Side-chain swaps in an antibody against a DUF6922 protein

The target is a DUF6922 domain-containing protein from Candidatus Nomurabacteria: MNINKNIPFSIKRLFWDVNKEKLNTNLHKKNIIERILNYGVLADWKWLSSVYNKKEILETINSKDKFNRKNIRQGASHLASILFK

The starting antibody Fv, with its heavy chain (HC) and light chain (LC) each numbered sequentially: VH: DVQLQESGPSLVKPSQTLSLTCSVTGDSVTSGYWSWIRKFPGNRLEYMGYVSSSGSTNYNPSLKSRISITRDTSKNQYYLDLNSVTTEDTATYYCANLMRYYWGQGTLVTVSA VL: DIVLTQSPATLSVTPGNSVSLSCRASQSISFFLHWYQQKSHESPRLLIKAATTRDSGIPSRFSGSGSGTDFTLSINSVETEDFGMYFCQQEFTENFTFGGGTKLEIK

The two are predicted to dock like this:
Amino acid sequence: MNINKNIPFSIKRLFWDVNKEKLNTNLHKKNIIERILNYGVLADWKWLSSVYNKKEILETINSKDKFNRKNIRQGASHLASILFK
Amino acid sequence: DVQLQESGPSLVKPSQTLSLTCSVTGDSVTSGYWSWIRKFPGNRLEYMGYVSSSGSTNYNPSLKSRISITRDTSKNQYYLDLNSVTTEDTATYYCANLMRYYWGQGTLVTVSA
Amino acid sequence: DIVLTQSPATLSVTPGNSVSLSCRASQSISFFLHWYQQKSHESPRLLIKAATTRDSGIPSRFSGSGSGTDFTLSINSVETEDFGMYFCQQEFTENFTFGGGTKLEIK
């Protein structure tokens, strides 16, 4: 059971298209992982690994939508697979 | 359906404290980052600071010694206090949520003897 | 502070022509740049967020490009309603800053 963690400004800025003050690290895990991997800087990736374990991150990297498409950019997916092995 | 409305005096004397209120409807000041911005004659915009959902503040370093931004969650309002004003503080003052892109209508404040 | 330098300061254009407005950051801000329009006696109106994403209801003649330090707002086939001030604003740090603005006026 994970405690909801405070989300720093540097992460919240990545959610320009939603009400970022409603973000919850437990409820929105997939969205948070995807946004950071796609748009975050390396310091944001460090925060990500402090909140979620490697299994959670890799499961998100490998997930697909209903059209069998990944939501992570190919370059970010490749780098994350190397870093979180 | 989110609205921000500035209120306060339109004229303030030098050396006094400029005090403004932002009334928020359609959203709660307990959520988000609630800012003050001013536009000087000549159309230059300056971010002044915010108060966050936790009550923490961030101030533009150029104003840090003179500015206070506070909130009253029971009234769903937040406030600007700018101390020791001079004529150079004459501007249109906006309340805004810059991370969600809401702006008030602005209120002109003139600092004059 | 991150300084945003907008150019030109004033841009005169005949309606129907296209223009580009520049915003240059004093350091890399990645894509955390927003564009606003402000007409006389109005509040700023968001046009483009995150360098390239048009806000809901903004006409497709407005587009944004760039990343890092160099950003451009393009207006294809300017209309009379487009005249006014244009500002860029960075969200890279929580000490937000604005550019000095570009005035778009009728030639």
């Amino acid at each position: 059971m994970n405690i909801n963690k405070n989300i720093p400004f540097s992460i919240k800025r990545l959610f320009w298209d939603v009400n970022k003050e409603k973000l919850n690290t437990n409820l929105h895990k997939k969205n948070i992982i995807e946004r950071i991997l796609n748009y975050g800087v390396l310091a944001d990736w460090k925060w990500l690994s402090s909140v979620y374990n490697k299994k959670e991150i890799l499961e998100t990297i490998n997930s697909k939508d209903k059209f069998n498409r990944k939501n992570i950019r190919q370059g970010a997916s490749h780098l994350a697979s190397i870093l979180f092995k | 359906d989110v609205q921000l409305q500035e209120s306060g005096p339109s004229l303030v004397k030098p050396s006094q404290t400029l005090s403004l209120t932002c009334s928020v409807t359609g959203d709660s000041v307990t959520s988000g980052y609630w800012s003050w911005i001013r536009k000087f004659p000549g159309n230059r915009l300056e971010y002044m600071g915010y108060v966050s959902s936790s009550g923490s503040t961030n101030y533009n370093p150029s104003l840090k010694s003179r500015i206070s931004i506070t909130r009253d969650t029971s009234k769903n309002q937040y406030y600007l206090d700018l101390n020791s004003v001079t004529t150079e503080d004459t501007a249109t003052y906006y309340c805004a949520n810059l991370m969600r892109y809401y702006w008030g209508q602005g209120t002109l404040v003139t600092v004059s003897a | 502070d991150i300084v945003l330098t907008q150019s030109p300061a004033t841009l005169s254009v005949t309606p129907g022509n296209s223009v580009s407005l520049s915003c240059r950051a004093s350091q890399s801000i990645s894509f955390f740049l927003h564009w606003y329009q402000q007409k006389s006696h109005e509040s700023p109106r968001l046009l483009i967020k995150a360098a390239t994403t048009r806000d809901s209801g903004i006409p497709s003649r407005f587009s944004g490009s760039g990343s890092g330090t160099d950003f451009t707002l393009s207006i294809n086939s300017v209309e009379t309603e487009d005249f006014g001030m244009y500002f860029c604003q960075q969200e890279f740090t929580e000490n937000f800053t604005f550019g000095g603005g570009t005035k778009l006026e009728i030639k």

Every structure and every verdict on binding here is computed rather than measured.

How do HC Arg100Tyr, LC Phe32Leu, LC Glu91Tyr and LC Phe92Gly together affect affinity? HC Arg100 rests against target Asn19. All three LC residues touch target Arg13, with Phe92 adding a backbone hydrogen bond and Phe32 also reaching target Leu14.

Prediction: Affinity decreases. The design cannot be reliably placed on the target. Shrinking two aromatic side chains around Arg13 may remove useful packing, but no single swap can be blamed.

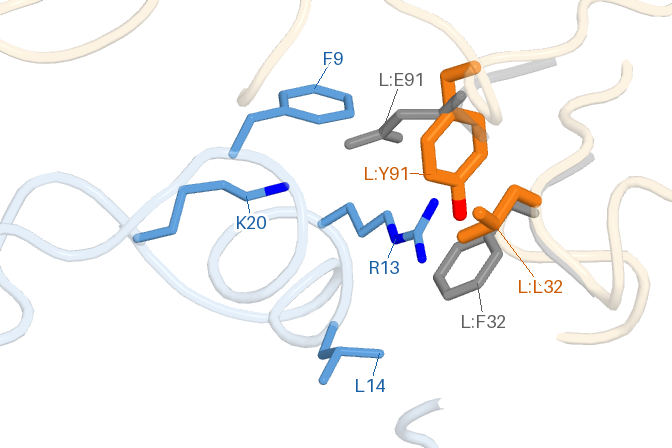
LC Phe32Leu and Glu91Tyr are overlaid on the earlier pose near target Phe9, Arg13 and Leu14, with old side chains gray, new ones orange and target residues blue. Each close-up shows one of several predicted models, with close polar atoms joined by dashes; the text follows the consensus of the predictions, so the two can differ.

What is the call on HC Ser31Arg: keep, cut or indifferent? The serine only grazes target Glu21.

Prediction: Cut; modelled binding worsens. Arginine might seem a natural partner for glutamate, but no trustworthy arrangement emerges, so the contacts cannot explain the loss.

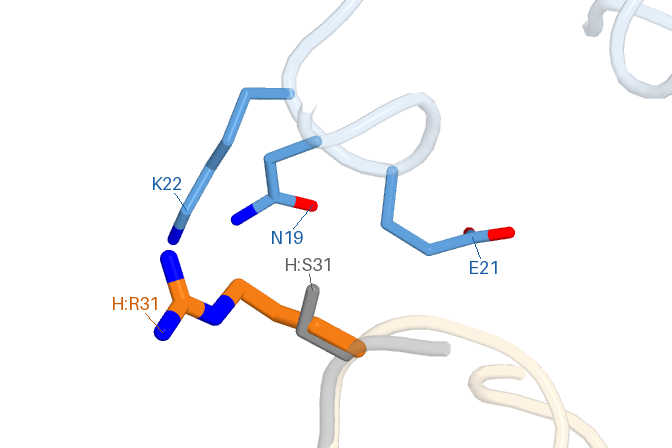
HC Ser31Arg is overlaid on the earlier pose near target Asn19, Glu21 and Lys22.

Suppose LC Ala50Tyr is introduced, where the alanine sits against target Trp16. Is binding predicted to drop?

Prediction: Yes, it is expected to drop. The complex becomes uncertain, perhaps because a space that fits a methyl group beside Trp16 cannot take a whole ring.

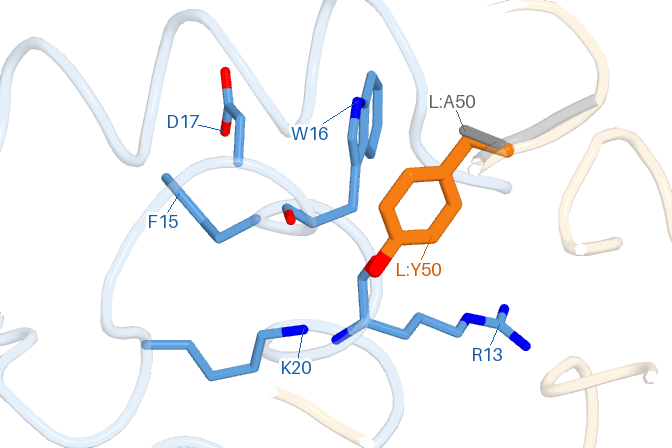
LC Ala50Tyr is overlaid on the earlier pose near target Phe15, Trp16 and Asp17.

What do HC Arg100Glu, LC Ser30Gln, LC Glu91Ala and LC Phe92Trp do to affinity? HC Arg100 touches target Asn19, LC Glu91 and Phe92 lie against target Arg13, and LC Ser30 has no lasting contact.

Prediction: Affinity increases, and this design becomes the running best. HC Glu100 still touches Asn19 and gains a salt bridge to target Lys20 and a hydrogen bond to its backbone, despite the like charge of target Glu21 nearby. LC Trp92 preserves the packing and backbone bond with Arg13 while reaching target Val41. LC Gln30 and Ala91 make only glancing contacts, and LC Phe32 now meets target Trp16. Charge pairing and a broader ring probably help, though the swaps share the credit.

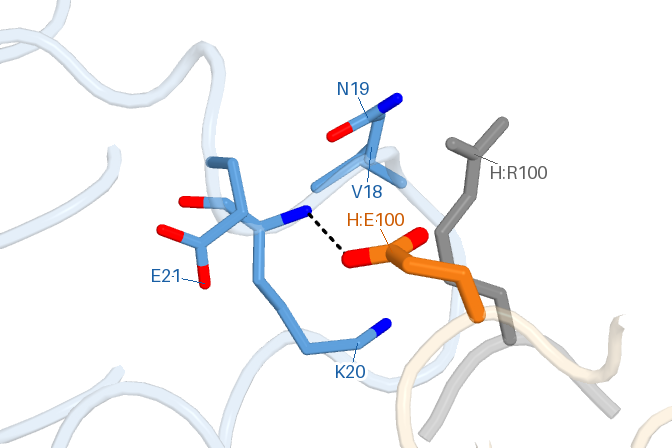
HC Arg100Glu is shown with target Asn19, Lys20 and Glu21.

Is HC Tyr33Lys one to keep, cut or shrug at? In the running best, this tyrosine leans on target Phe9.

Prediction: Cut; computed binding worsens sharply. There is no dependable structure to inspect, but a flexible, charged chain is probably a poor substitute for a ring against Phe9.

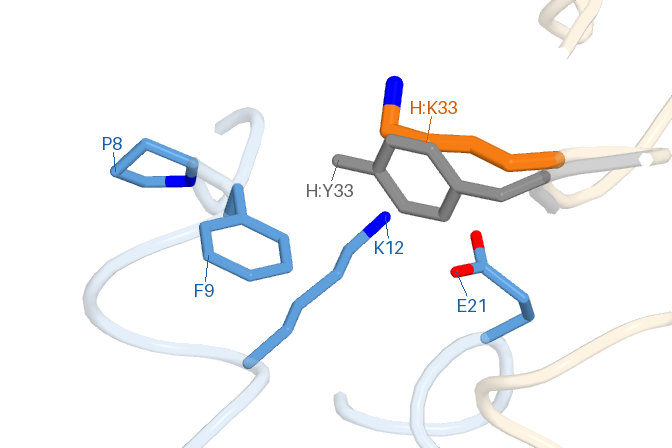
HC Tyr33Lys is overlaid on the earlier pose near target Phe9, Lys12 and Glu21.

Would binding be expected to fall with HC Gly32Gln and HC Tyr102Arg? The glycine just brushes target Glu21, and the tyrosine target Asn19.

Prediction: Yes, it is predicted to fall a long way. The placement is unresolved, and such faint contacts hardly explain the loss. Either residue may help shape its loop.

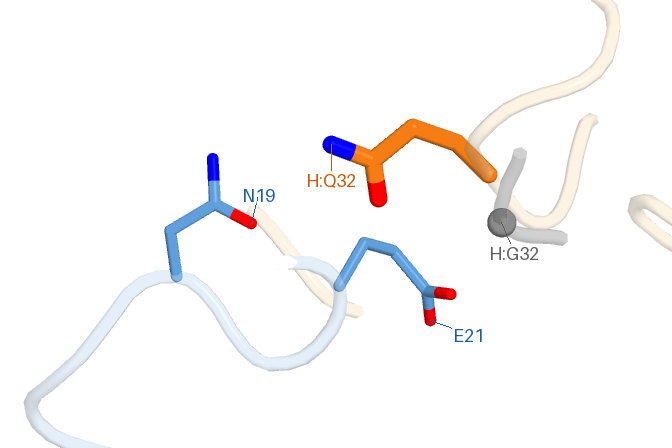
HC Gly32Gln is overlaid on the earlier pose near target Asn19 and Glu21.

How does affinity respond to HC Tyr33Trp, HC Tyr102Phe, LC Phe31Leu and LC Phe96Tyr? HC Tyr33 and LC Phe96 both contact target Phe9, HC Tyr102 skims target Asn19, and LC Phe31 lies against target Trp16 and Tyr39.

Prediction: Affinity decreases greatly. Each swap looks conservative, yet together they leave no convincing complex. Enlarging two neighbours of Phe9 may crowd it, though the other swaps could also matter.

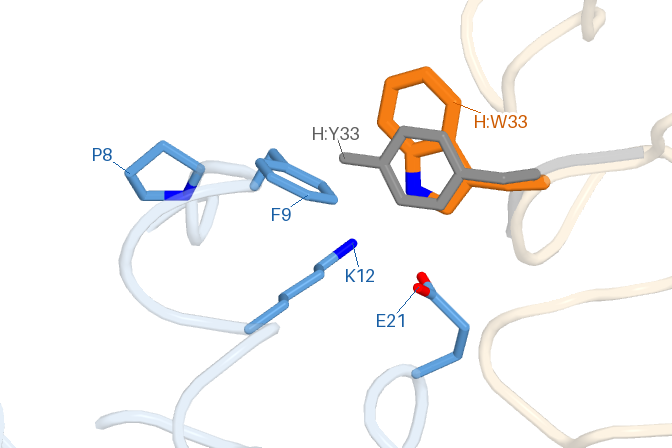
HC Tyr33Trp is overlaid on the earlier pose near target Phe9, Lys12 and Glu21.

Keep, cut or indifferent for HC Ser53Asp with LC Asp55Glu? Neither original residue touches the target consistently.

Prediction: Keep; modelled binding improves, and both swaps join the running best. HC Asp53 forms a salt bridge with target Lys12, and HC Ser31 settles against target Glu21. LC Glu55 still has no stable contact, so the new charge pair is the likelier cause, although it is not tested alone.

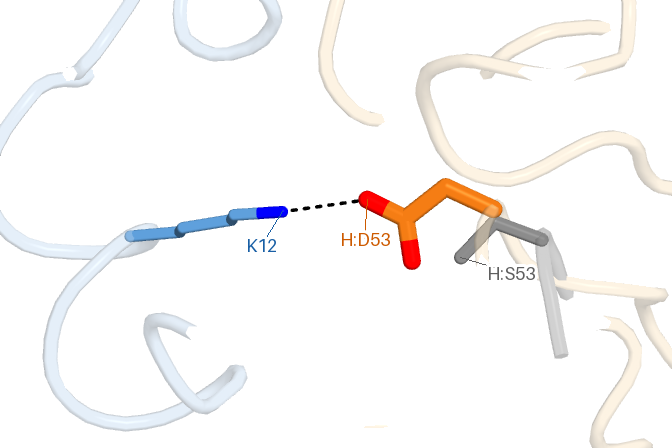
HC Ser53Asp is shown with target Lys12.

Assume HC Asn97Ser and LC Phe96Pro go in. The asparagine hydrogen-bonds to target Glu21, and the phenylalanine presses against target Phe9. Does predicted binding drop?

Prediction: Yes, and steeply. The antibody has no clear position on the target. Serine may be too short for the hydrogen bond, while proline removes an aromatic contact and could distort its loop.

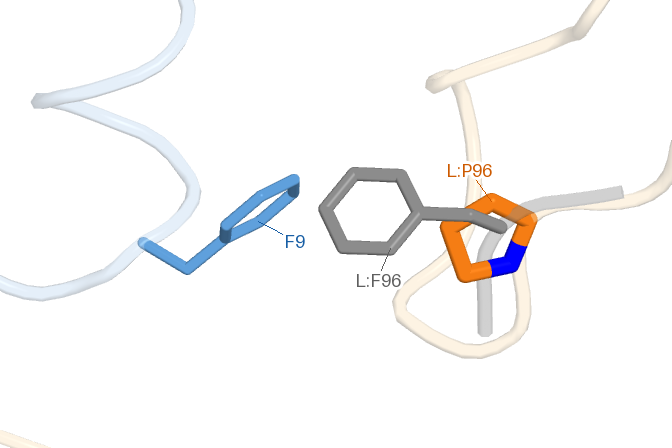
LC Phe96Pro is overlaid on the earlier pose near target Phe9.

What effect do LC Phe31Tyr and LC Thr93Ser have on affinity? Phe31 contacts target Trp16 and Tyr39, while Thr93 lightly touches target Phe9.

Prediction: Affinity decreases. LC Tyr31 holds on to Tyr39 but loses Trp16, and LC Ser93 remains marginal. LC Thr53 gains a hydrogen bond to Trp16, apparently too little to offset the lost packing.

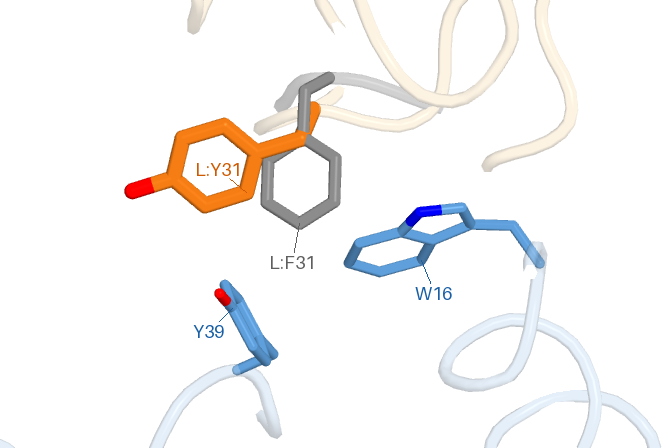
LC Phe31Tyr is shown with target Trp16 and Tyr39.

Should HC Tyr33Met with LC Phe96Tyr be kept or cut, or does it not matter? Both existing rings sit against target Phe9.

Prediction: Cut; computed binding is far worse. The geometry is too uncertain to read, but losing one ring and adding a hydroxyl to the other plausibly spoils the fit around Phe9.

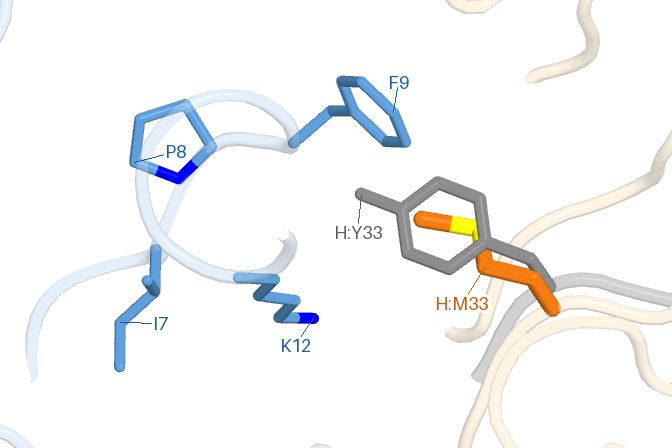
HC Tyr33Met is overlaid on the earlier pose near target Pro8, Phe9 and Lys12.

If HC Tyr33Phe and LC Thr93Asn are introduced, is binding predicted to weaken? The tyrosine rests on target Phe9, which the threonine only brushes.

Prediction: Yes, it is expected to weaken. HC Phe33 contacts target Lys12 instead of Phe9, LC Asn93 still just skims Phe9, and LC Phe32 loses target Trp16. The tyrosine hydroxyl may help position its ring, though the second swap clouds that reading.

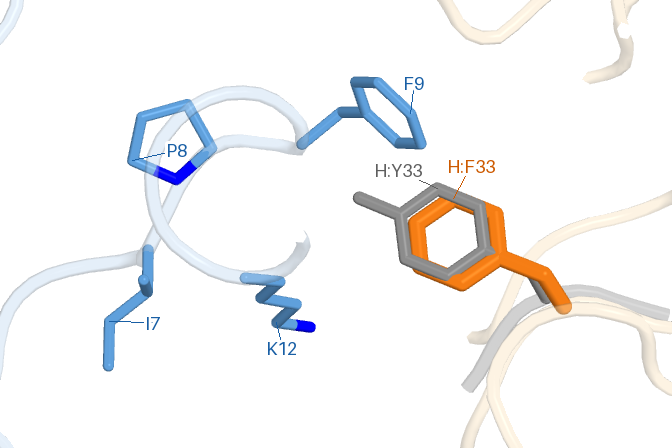
HC Tyr33Phe is shown with target Pro8, Phe9 and Lys12.

Where does affinity go with HC Asp53Tyr and HC Tyr101Phe? Asp53 pairs with target Lys12, and Tyr101 hydrogen-bonds to the backbone of target Trp16.

Prediction: Affinity decreases by a wide margin. No credible binding mode remains. The swaps remove a charge and a hydroxyl, so both polar links are presumably lost.

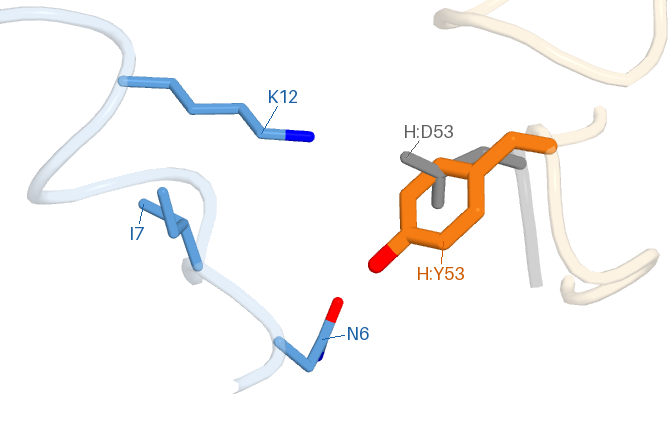
HC Asp53Tyr is overlaid on the earlier pose near target Asn6, Ile7 and Lys12.

What is the verdict on LC Phe31Ile: keep, cut or indifferent? The phenylalanine touches both Trp16 and Tyr39 on the target.

Prediction: Keep; modelled binding improves, making this the running best. LC Ile31 retains both contacts. LC Phe32 now reaches Tyr39, and LC Thr53 both hydrogen-bonds to Trp16 and nestles against it, although HC Ser31 loses its packing with target Glu21. The compact, branched side chain may let its neighbours move closer.

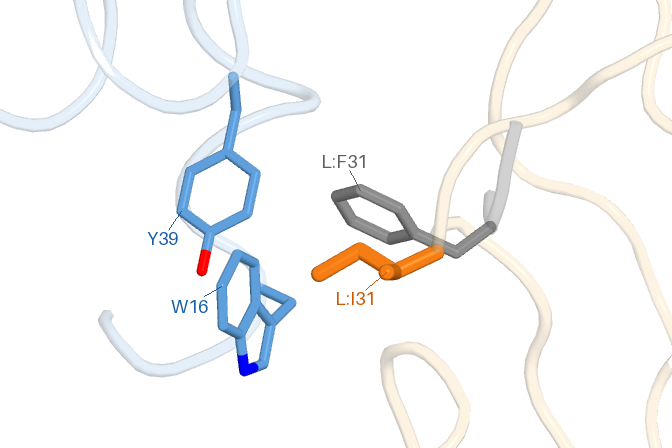
LC Phe31Ile is shown with target Trp16 and Tyr39.

Say HC Val29Ile and HC Ser54Asp are added, at positions with no persistent target contact. Is binding expected to drop?

Prediction: No, it is predicted to stay about level, and the running best is unchanged. Neither new residue engages the target, which suggests that an extra acid offers little without a partner.

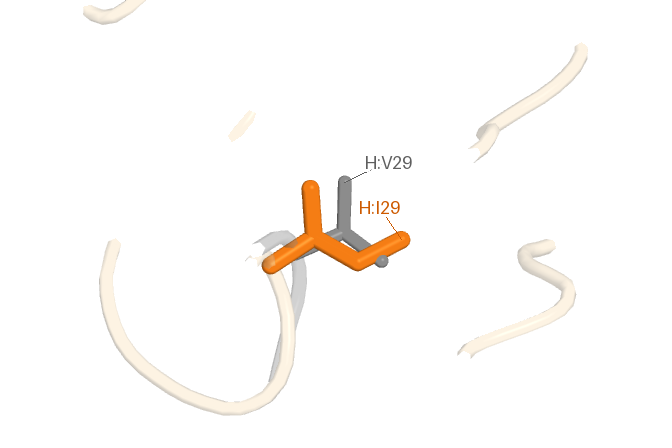
HC Val29Ile is shown with no target residue close enough to draw.

The best design overall carries HC Ser53Asp and Arg100Glu with LC Ser30Gln, Phe31Ile, Asp55Glu, Glu91Ala and Phe92Trp: VH: DVQLQESGPSLVKPSQTLSLTCSVTGDSVTSGYWSWIRKFPGNRLEYMGYVSDSGSTNYNPSLKSRISITRDTSKNQYYLDLNSVTTEDTATYYCANLMEYYWGQGTLVTVSA VL: DIVLTQSPATLSVTPGNSVSLSCRASQSIQIFLHWYQQKSHESPRLLIKAATTRESGIPSRFSGSGSGTDFTLSINSVETEDFGMYFCQQAWTENFTFGGGTKLEIK

Its predicted binding is far better than the starting antibody's, with moderate confidence in the modelled interface.

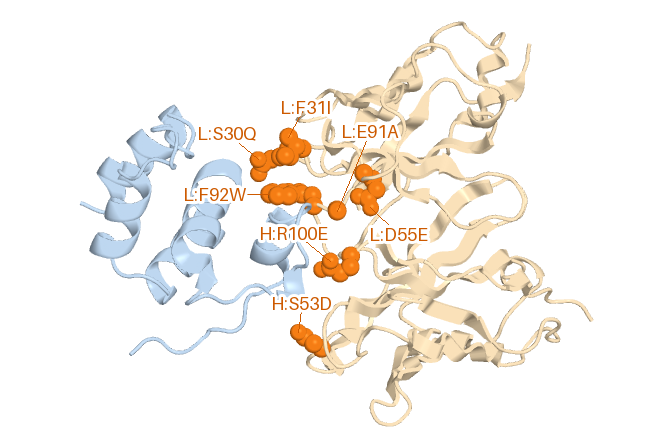
The whole final complex shows the target in pale blue, the antibody in pale orange and the changed side chains as orange spheres.

Against this target, the predictions favor acids that can reach a lysine: HC Asp53 for target Lys12 and HC Glu100 for target Lys20, even though both end up near target Glu21. They also favor retaining HC Tyr33 and LC Phe96 against target Phe9, alongside LC Glu94 and HC Met99, which also touches both lysines.

Around target Trp16 and Tyr39, the preference is for close nonpolar packing, with isoleucine at LC 31, a ring at LC 32 and a small residue at LC 50. Hydrogen bonds from HC Tyr101, LC Thr53 and LC Gln30 complete that patch, while a broad ring at LC 92 covers target Arg13 and Val41.

The predictions argue against tyrosine at LC 50 and positive charge at HC 31 or HC 33. With less certainty, since those swaps come in groups, they also discourage stripping away polar links or making even conservative changes to the rings around target Phe9.